The target is N-acetylmuramoyl-L-alanine amidase.

Target sequence: MSNPSRYAVTLPGVPGTHAPPEVVIVHATGEMTANGPVYADPPGTFRVEIAGETARPLAEPSGPGQHTCLHAVPLP

Starting nanobody, numbered sequentially rather than by an antibody scheme: QLQLVESGGGLVQAGGSLRLSCTASGSIKEGGWFRQGPGKEREFVAMIDLSDGSTYYADSVKGRFTISRDNAKNTLYLQMNSLKSEDTAVYYCAAVAEDSPYYLVWGKGTRVTVSS

Backbone model:
């Protein structure tokens, strides 16, 4: 039983737009926190902790979303 | 931006077969199919890596579903045989564009209903 190598993470939509939210591919970094394994996009600028089907960004978002959970779909 | 158009969904009796198609507006690096059943999370079904032809399947569909590609048409196919009621779901094509490998694009989905 191994963790997926990748996830597709749905980013939050931009308020006031009609564009669908972007979906970014994140890869296992090999890092772990107390909350779980860390995944990141290839440039390394978007980093998340994955638990189940939930991704939690490591950087604090601006505004009230400090515990924002994003939907994560495992990829092979 | 890459666009994906699915087709081939419909109503089919248990034990039957159905083929889904997904046409991409440009070259893709990899692509496949996911599905979301009633009251369930979206789950992986099948994927093909177009660089080497490797295929991947969820255990629940192995031996019954086959993913394939028509390179000339930028089209992916999912042949679904021996369908079960548990296969009832909206099926989504998903792909990564060759020129934008950081992002996954989802299609709008096509409904497959398997009646007993």
């Amino acid at each position: 039983m191994s963790n997926p190598s990748r996830y597709a993470v749905t980013l939050p939509g931009v308020p006031g737009t009609h564009a669908p939210p972007e979906v970014v591919i994140v890869h296992a970094t090999g890092e772990m926190t107390a909350n779980g394994p860390v995944y990141a996009d290839p440039p390394g600028t978007f980093r998340v902790e994955i638990a189940g089907e939930t991704a939690r960004p490591l950087a604090e978002p601006s505004g009230p979303g400090q515990h924002t959970c994003l939907h994560a779909v495992p990829l092979p | 931006q890459l666009q994906l158009v699915e087709s081939g969904g419909g109503l089919v009796q248990a034990g039957g077969s159905l083929r889904l198609s997904c046409t991409a507006s440009g070259s893709i690096k990899e692509g496949g199919w996911f599905r979301q059943g009633p009251g369930k999370e979206r789950e992986f079904v099948a994927m093909i890596d177009l660089s080497d032809g490797s295929t991947y399947y969820a255990d629940s569909v192995k031996g019954r579903f086959t993913i394939s590609r028509d390179n000339a048409k930028n089209t992916l196919y999912l042949q679904m045989n021996s369908l079960k009621s548990e296969d009832t779901a909206v099926y989504y094509c998903a792909a990564v564009a060759e020129d934008s490998p950081y992002y996954l694009v989802w299609g709008k989905g096509t409904r497959v209903t398997v009646s007993s």

All structures and binding changes described here are computed predictions, not measurements.

## Candidate 1: E30Y and Y103G

We begin with E30Y and Y103G, and predicted binding worsens. In the starting design, the binder's Glu30 in CDR1 forms a salt bridge with target Arg6, while its Tyr103 in CDR3 rests against target Val24. Tyrosine cannot supply the charge, and glycine has no side chain to pack. The model finds no reliable placement for this variant, and either loss could be responsible. The starting sequence remains the working design.

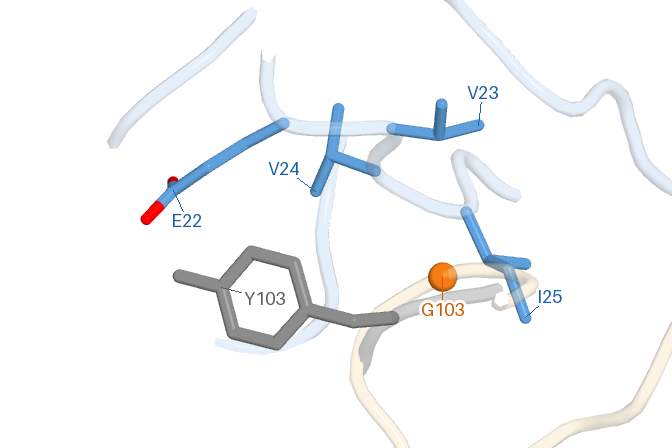
Y103G laid onto the earlier pose beside target residues Glu22 to Ile25, with the old side chain gray, the new residue orange and the target blue. The close-ups each come from a single predicted structure, whose polar contacts are dashed; the text goes by what most predictions agree on, which may be fewer bonds.

## Candidate 2: L104N

Relative to the working design, L104N is predicted to disfavor complex formation. The binder's Leu104 makes a main-chain hydrogen bond with Val23 on a target strand, and its side chain lies against Val23 and Ile25. With asparagine, the binding mode becomes uncertain. Since the two side chains are similar in size, the likely problem is a polar amide on a hydrocarbon surface. Leucine stays.

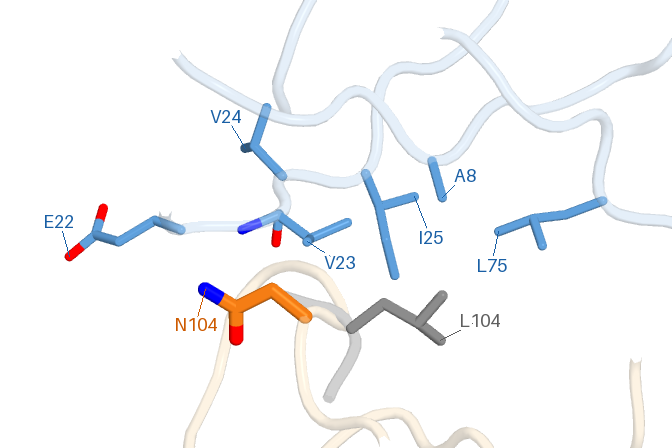
L104N laid onto the earlier pose, among target residues including Ala8, Val23, Ile25 and Leu75.

## Candidate 3: E30V and Y103W

For E30V with Y103W, predicted affinity is lower than the working design's. Valine removes the salt bridge to target Arg6, while tryptophan offers target Val24 a larger ring than before. No convincing complex emerges, so neither mutation is kept. The lost charge is a feature shared with candidate 1, but both candidates also change position 103, which leaves the cause open.

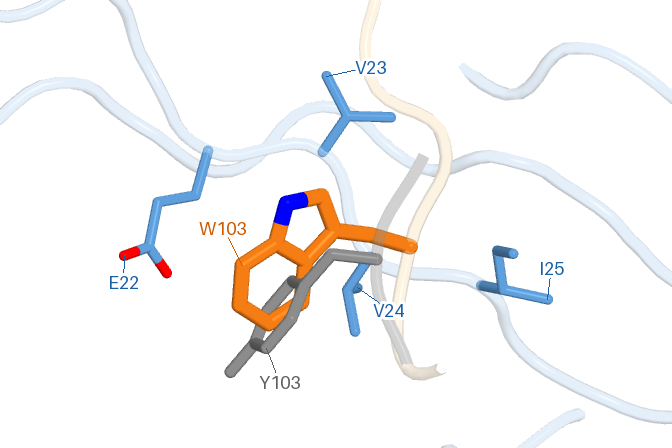
Y103W superimposed on the earlier pose, next to target Glu22, Val23, Val24 and Ile25.

## Candidate 4: Y56W and V96I

The variant with Y56W and V96I is predicted to be a stronger binder than the working design. The partners are unchanged: binder residue 56, at the end of CDR2, lies against target Pro76, and residue 96 in CDR3 meets target Ile25. Tryptophan gives the proline a broader aromatic face, and isoleucine adds a carbon to a hydrophobic contact. Either could improve the fit, and both pass into the new working design.

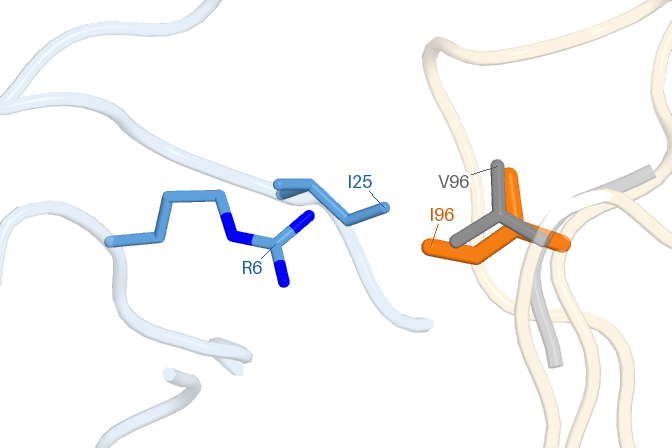
V96I with target Arg6 and Ile25.

## Candidate 5: Y102F

The computed change for Y102F is an increase in binding. Both tyrosine and phenylalanine at this CDR3 position hydrogen-bond through the backbone to target Ile25 and set their ring against Pro42 and Pro43 in a target loop. Only the hydroxyl is removed. It may be costly to desolvate beside the prolines, although the unchanged contacts do not establish that. Phe102 joins the working design.

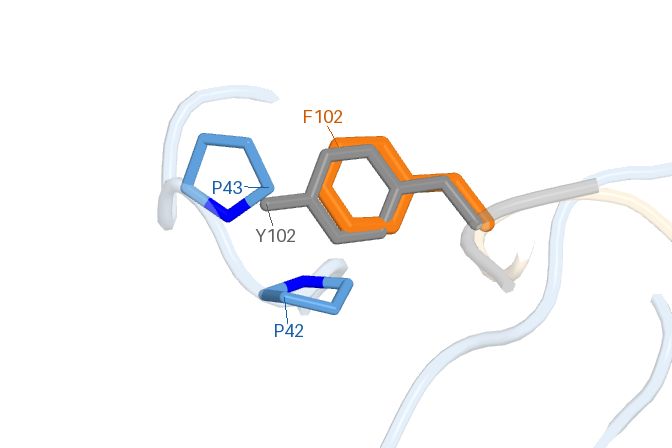
Y102F beside target Pro42 and Pro43.

## Candidate 6: M47Y and F102Y

The sequence containing M47Y and F102Y is expected to bind much more loosely than the working design. The binder's Met47 normally contacts target Pro76, as do its Phe44 and Trp56, and a rigid tyrosine might crowd that group. F102Y restores the hydroxyl near the target's proline pair. Tyr102 has supported a defined complex before, whereas this variant has none, so I suspect M47Y contributes. Both are dropped.

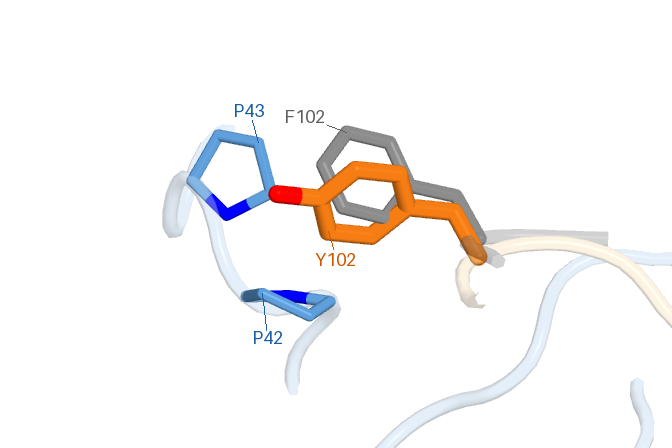
F102Y with target Pro42 and Pro43.

## Candidate 7: P101L and L104I

Here the mutations are P101L and L104I, and modelled binding worsens sharply. In the working design, Pro101 only grazes target Ile25, but its ring may help shape CDR3. Isoleucine at 104 remains hydrophobic, yet branches closer to the backbone and may fit target Val23 and Ile25 less well. Without a trustworthy pose, I cannot separate loop shape from side-chain fit. The working design stands.

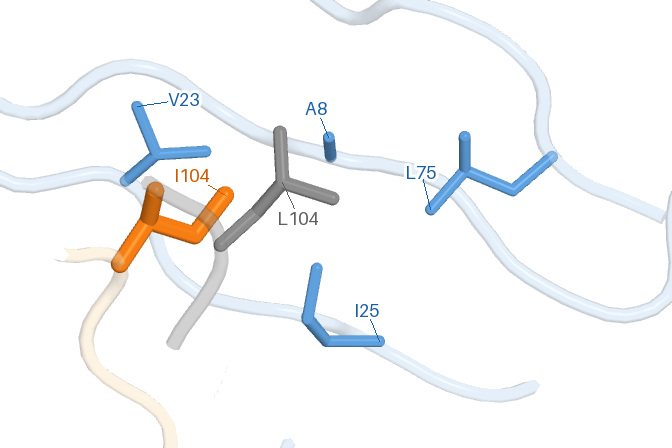
L104I among target Ala8, Val23, Ile25 and Leu75.

## Candidate 8: M47Y and L104D

Compared with the working design, M47Y with L104D is predicted to strongly disfavor the complex. Aspartate brings a charge to where leucine covers target Val23 and Ile25, and tyrosine again replaces the flexible methionine at target Pro76. The model cannot settle on an arrangement. Burying a carboxylate should be expensive, but both mutations are suspects, and neither is carried forward.

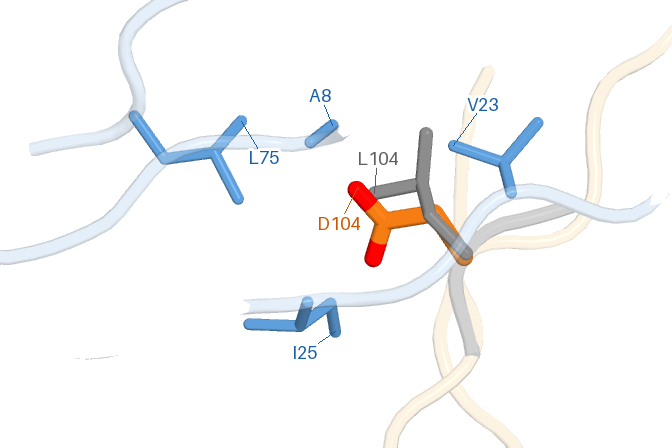
L104D laid onto the earlier pose, with target Ala8, Val23, Ile25 and Leu75.

## Candidate 9: L104K

With L104K, computed affinity is far below that of the working design. Leucine's packing and backbone bond along the target strand give way to an ill-defined complex. Lysine has a long aliphatic stem, but it lacks leucine's branch and ends in a charge, which probably suits target Val23 and Ile25 poorly. Leu104 is retained.

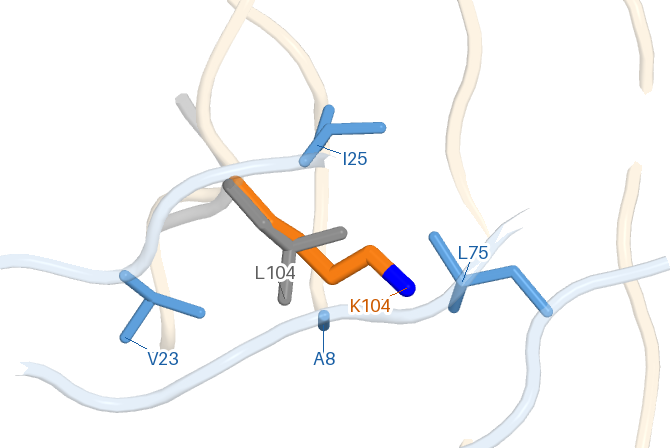
L104K placed on the earlier pose, near target Ala8, Val23, Ile25 and Leu75.

## Candidate 10: F102Y and Y103T

The variant carrying F102Y and Y103T is modelled as a weaker binder than the working design. Its Tyr102 keeps the backbone bond to target Ile25 and the contact with Pro42, but loses Pro43. In the working design, Tyr103 spans target Glu22 and Val24; the shorter threonine reaches neither and merely brushes Val23 and Ile25. Thinner packing at both positions plausibly explains the decline, and both mutations are set aside.

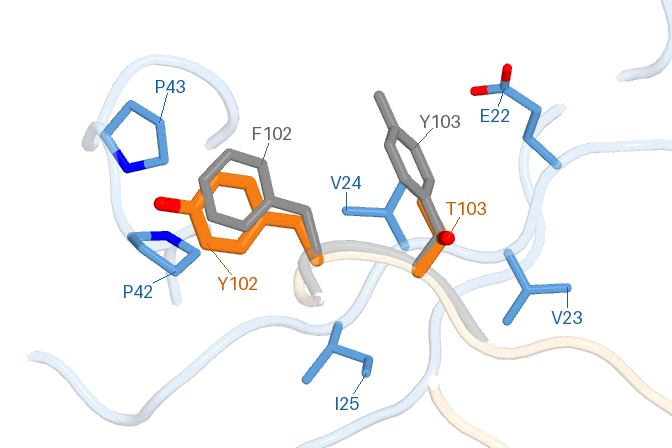
F102Y and Y103T with target Glu22 through Ile25, Pro42 and Pro43.

## Candidate 11: W56N and L104T

For W56N with L104T, the predicted change is a large decrease in binding. Asparagine removes the aromatic face on target Pro76, while threonine offers target Val23 and Ile25 a shorter, partly polar side chain. Two separate hydrophobic contacts are thus altered at once, and the nanobody has no dependable position on the target. Either mutation could account for that, and the working design is unchanged.

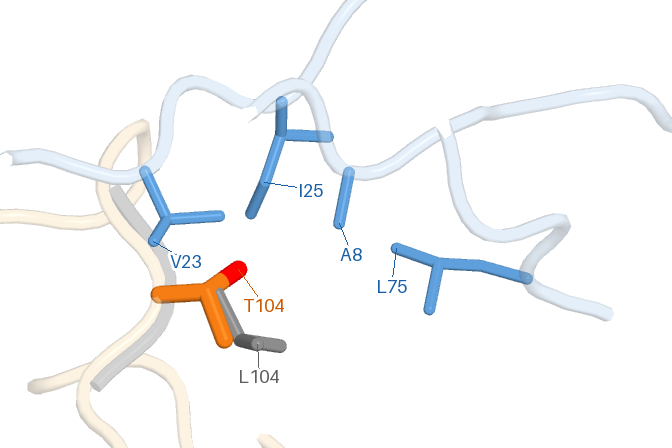
L104T overlaid on the earlier pose, with target Ala8, Val23, Ile25 and Leu75.

## Candidate 12: I96V

The sequence with I96V is predicted to bind more loosely than the working design. The binder's Ile96 sits against target Ile25, whereas valine now makes only glancing contact. This reversal isolates one half of candidate 4 and suggests that the extra carbon fills useful space. It does not tell us whether Trp56 also helps. Isoleucine stays.

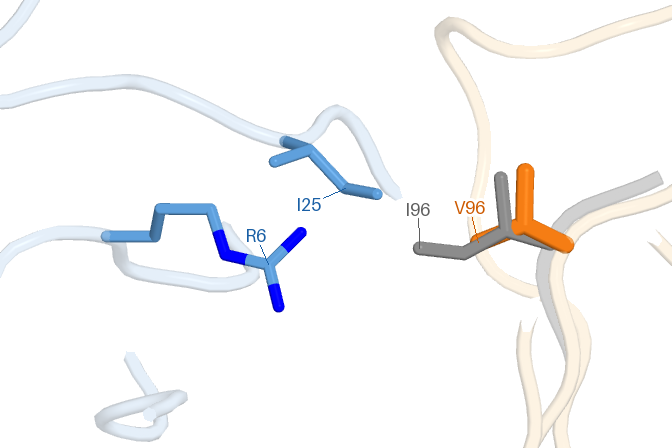
I96V beside target Arg6 and Ile25.

## Candidate 13: Y103F and L104W

The pair in question is Y103F and L104W, and predicted binding falls far below the working design's. Phenylalanine retains the ring that meets target Glu22 and Val24, while tryptophan is much bulkier than the leucine on target Val23 and Ile25. No credible pose results. Crowding at 104 seems the likelier cause, though the lost hydroxyl is not tested separately. Neither mutation is kept.

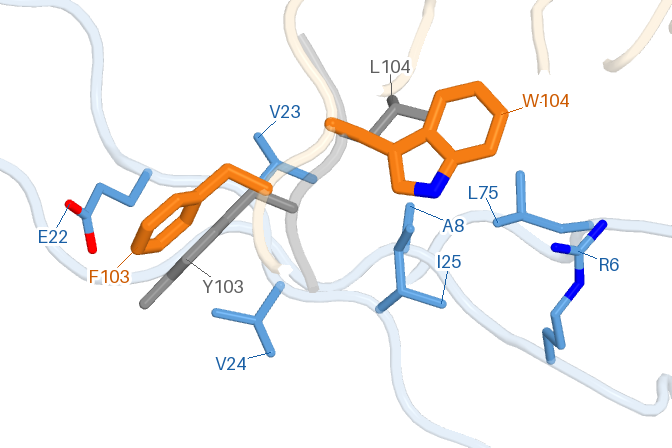
L104W and Y103F laid onto the earlier pose, with target residues including Ala8, Glu22 through Ile25, and Leu75.

## Candidate 14: L104D

Relative to the working design, L104D alone is expected to strongly disfavor complex formation. The model again fails to place the binder reliably, probably because a carboxylate cannot replace leucine against target Val23 and Ile25. This mutation is therefore sufficient for a large loss like that of candidate 8, though that does not clear M47Y. Leucine remains.

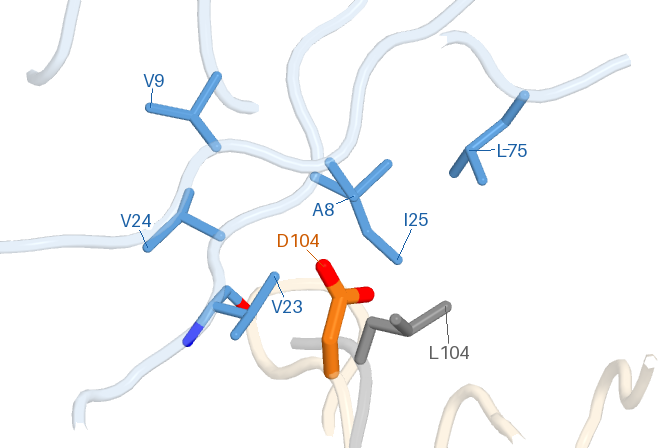
L104D on the earlier pose, among target residues including Ala8, Val9, Val23, Ile25 and Leu75.

## Candidate 15: K29T and F102H

For K29T with F102H, predicted affinity is higher than the working design's. Binder residue 29 in CDR1 has no persistent target contact as either lysine or threonine. His102 preserves phenylalanine's backbone bond to target Ile25 and its packing against Pro42 and Pro43. These contacts do not explain the gain, and neither mutation can be credited alone. Histidine's fit does suggest that the prolines accept a flat ring even when it is polar. Both mutations enter the working design.

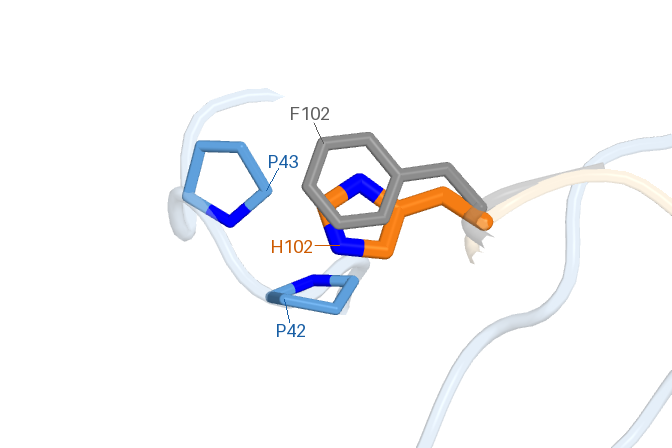
F102H next to target Pro42 and Pro43.

## Candidate 16: Y103H and L104P

The sequence containing Y103H and L104P is computed to bind far more loosely than the working design. Proline lacks an amide hydrogen and restricts the backbone, so it could disrupt the main-chain pairing with target Val23. Histidine also shrinks the ring facing target Glu22 and Val24. The complex is too uncertain to confirm either effect, and both mutations are discarded.

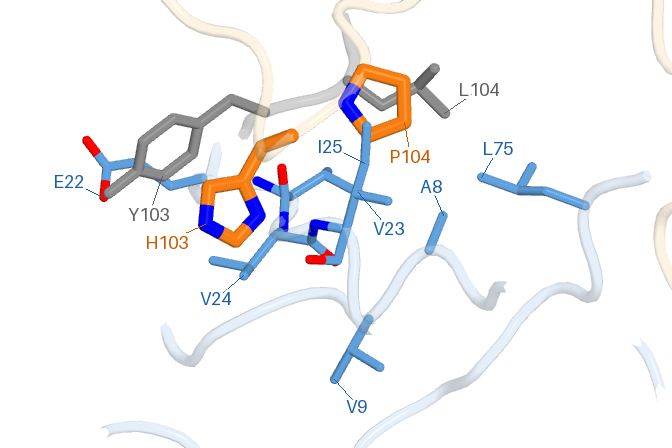
L104P and Y103H laid onto the earlier pose, with target residues including Glu22 through Ile25 and Leu75.

## The resulting design

The best design overall is candidate 15, which carries K29T, Y56W, V96I and Y102H relative to the start. It is predicted to bind far better than the starting nanobody, with moderate confidence in the modelled interface.

Final sequence: QLQLVESGGGLVQAGGSLRLSCTASGSITEGGWFRQGPGKEREFVAMIDLSDGSTWYADSVKGRFTISRDNAKNTLYLQMNSLKSEDTAVYYCAAIAEDSPHYLVWGKGTRVTVSS

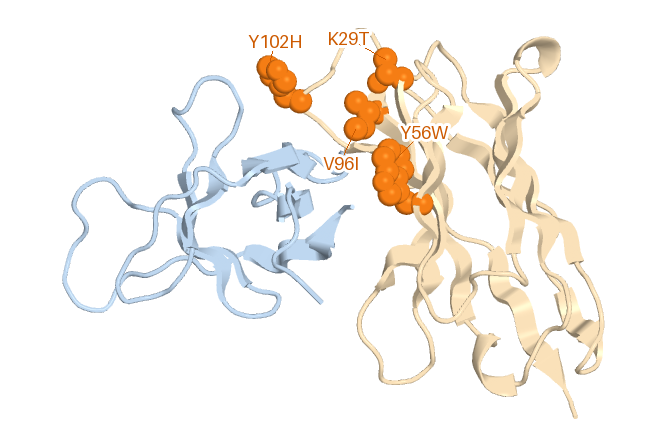
The final complex, with the target pale blue, the binder pale orange and the side chains that differ from the start as orange spheres.

## What this target wants

The predictions favor a CDR3 that pairs with the target's strand, through backbone bonds from binder residues 102 and 104 to Ile25 and Val23, and covers its hydrophobic side chains. Leucine is preferred at 104, and isoleucine beats valine at 96. At 102, a flat ring suits the target's proline pair: phenylalanine outperforms tyrosine, and histidine does best, though only tested alongside Thr29. Tyrosine at 103 covers target Glu22 and Val24.

Elsewhere, the favored designs keep the binder's Glu30 opposite target Arg6, its Phe34 and Trp106 against the target's nonpolar surface around Val73, and its Phe44, Met47 and Trp56 around target Pro76. None of these binder positions is varied alone, so their individual weight is uncertain.

Above all, the predictions argue against polar or charged residues at 104. Paired mutations also counsel against isoleucine, tryptophan or proline there, small residues at 103, tyrosine at 47, and giving up the acid at 30 or the aromatic ring at 56.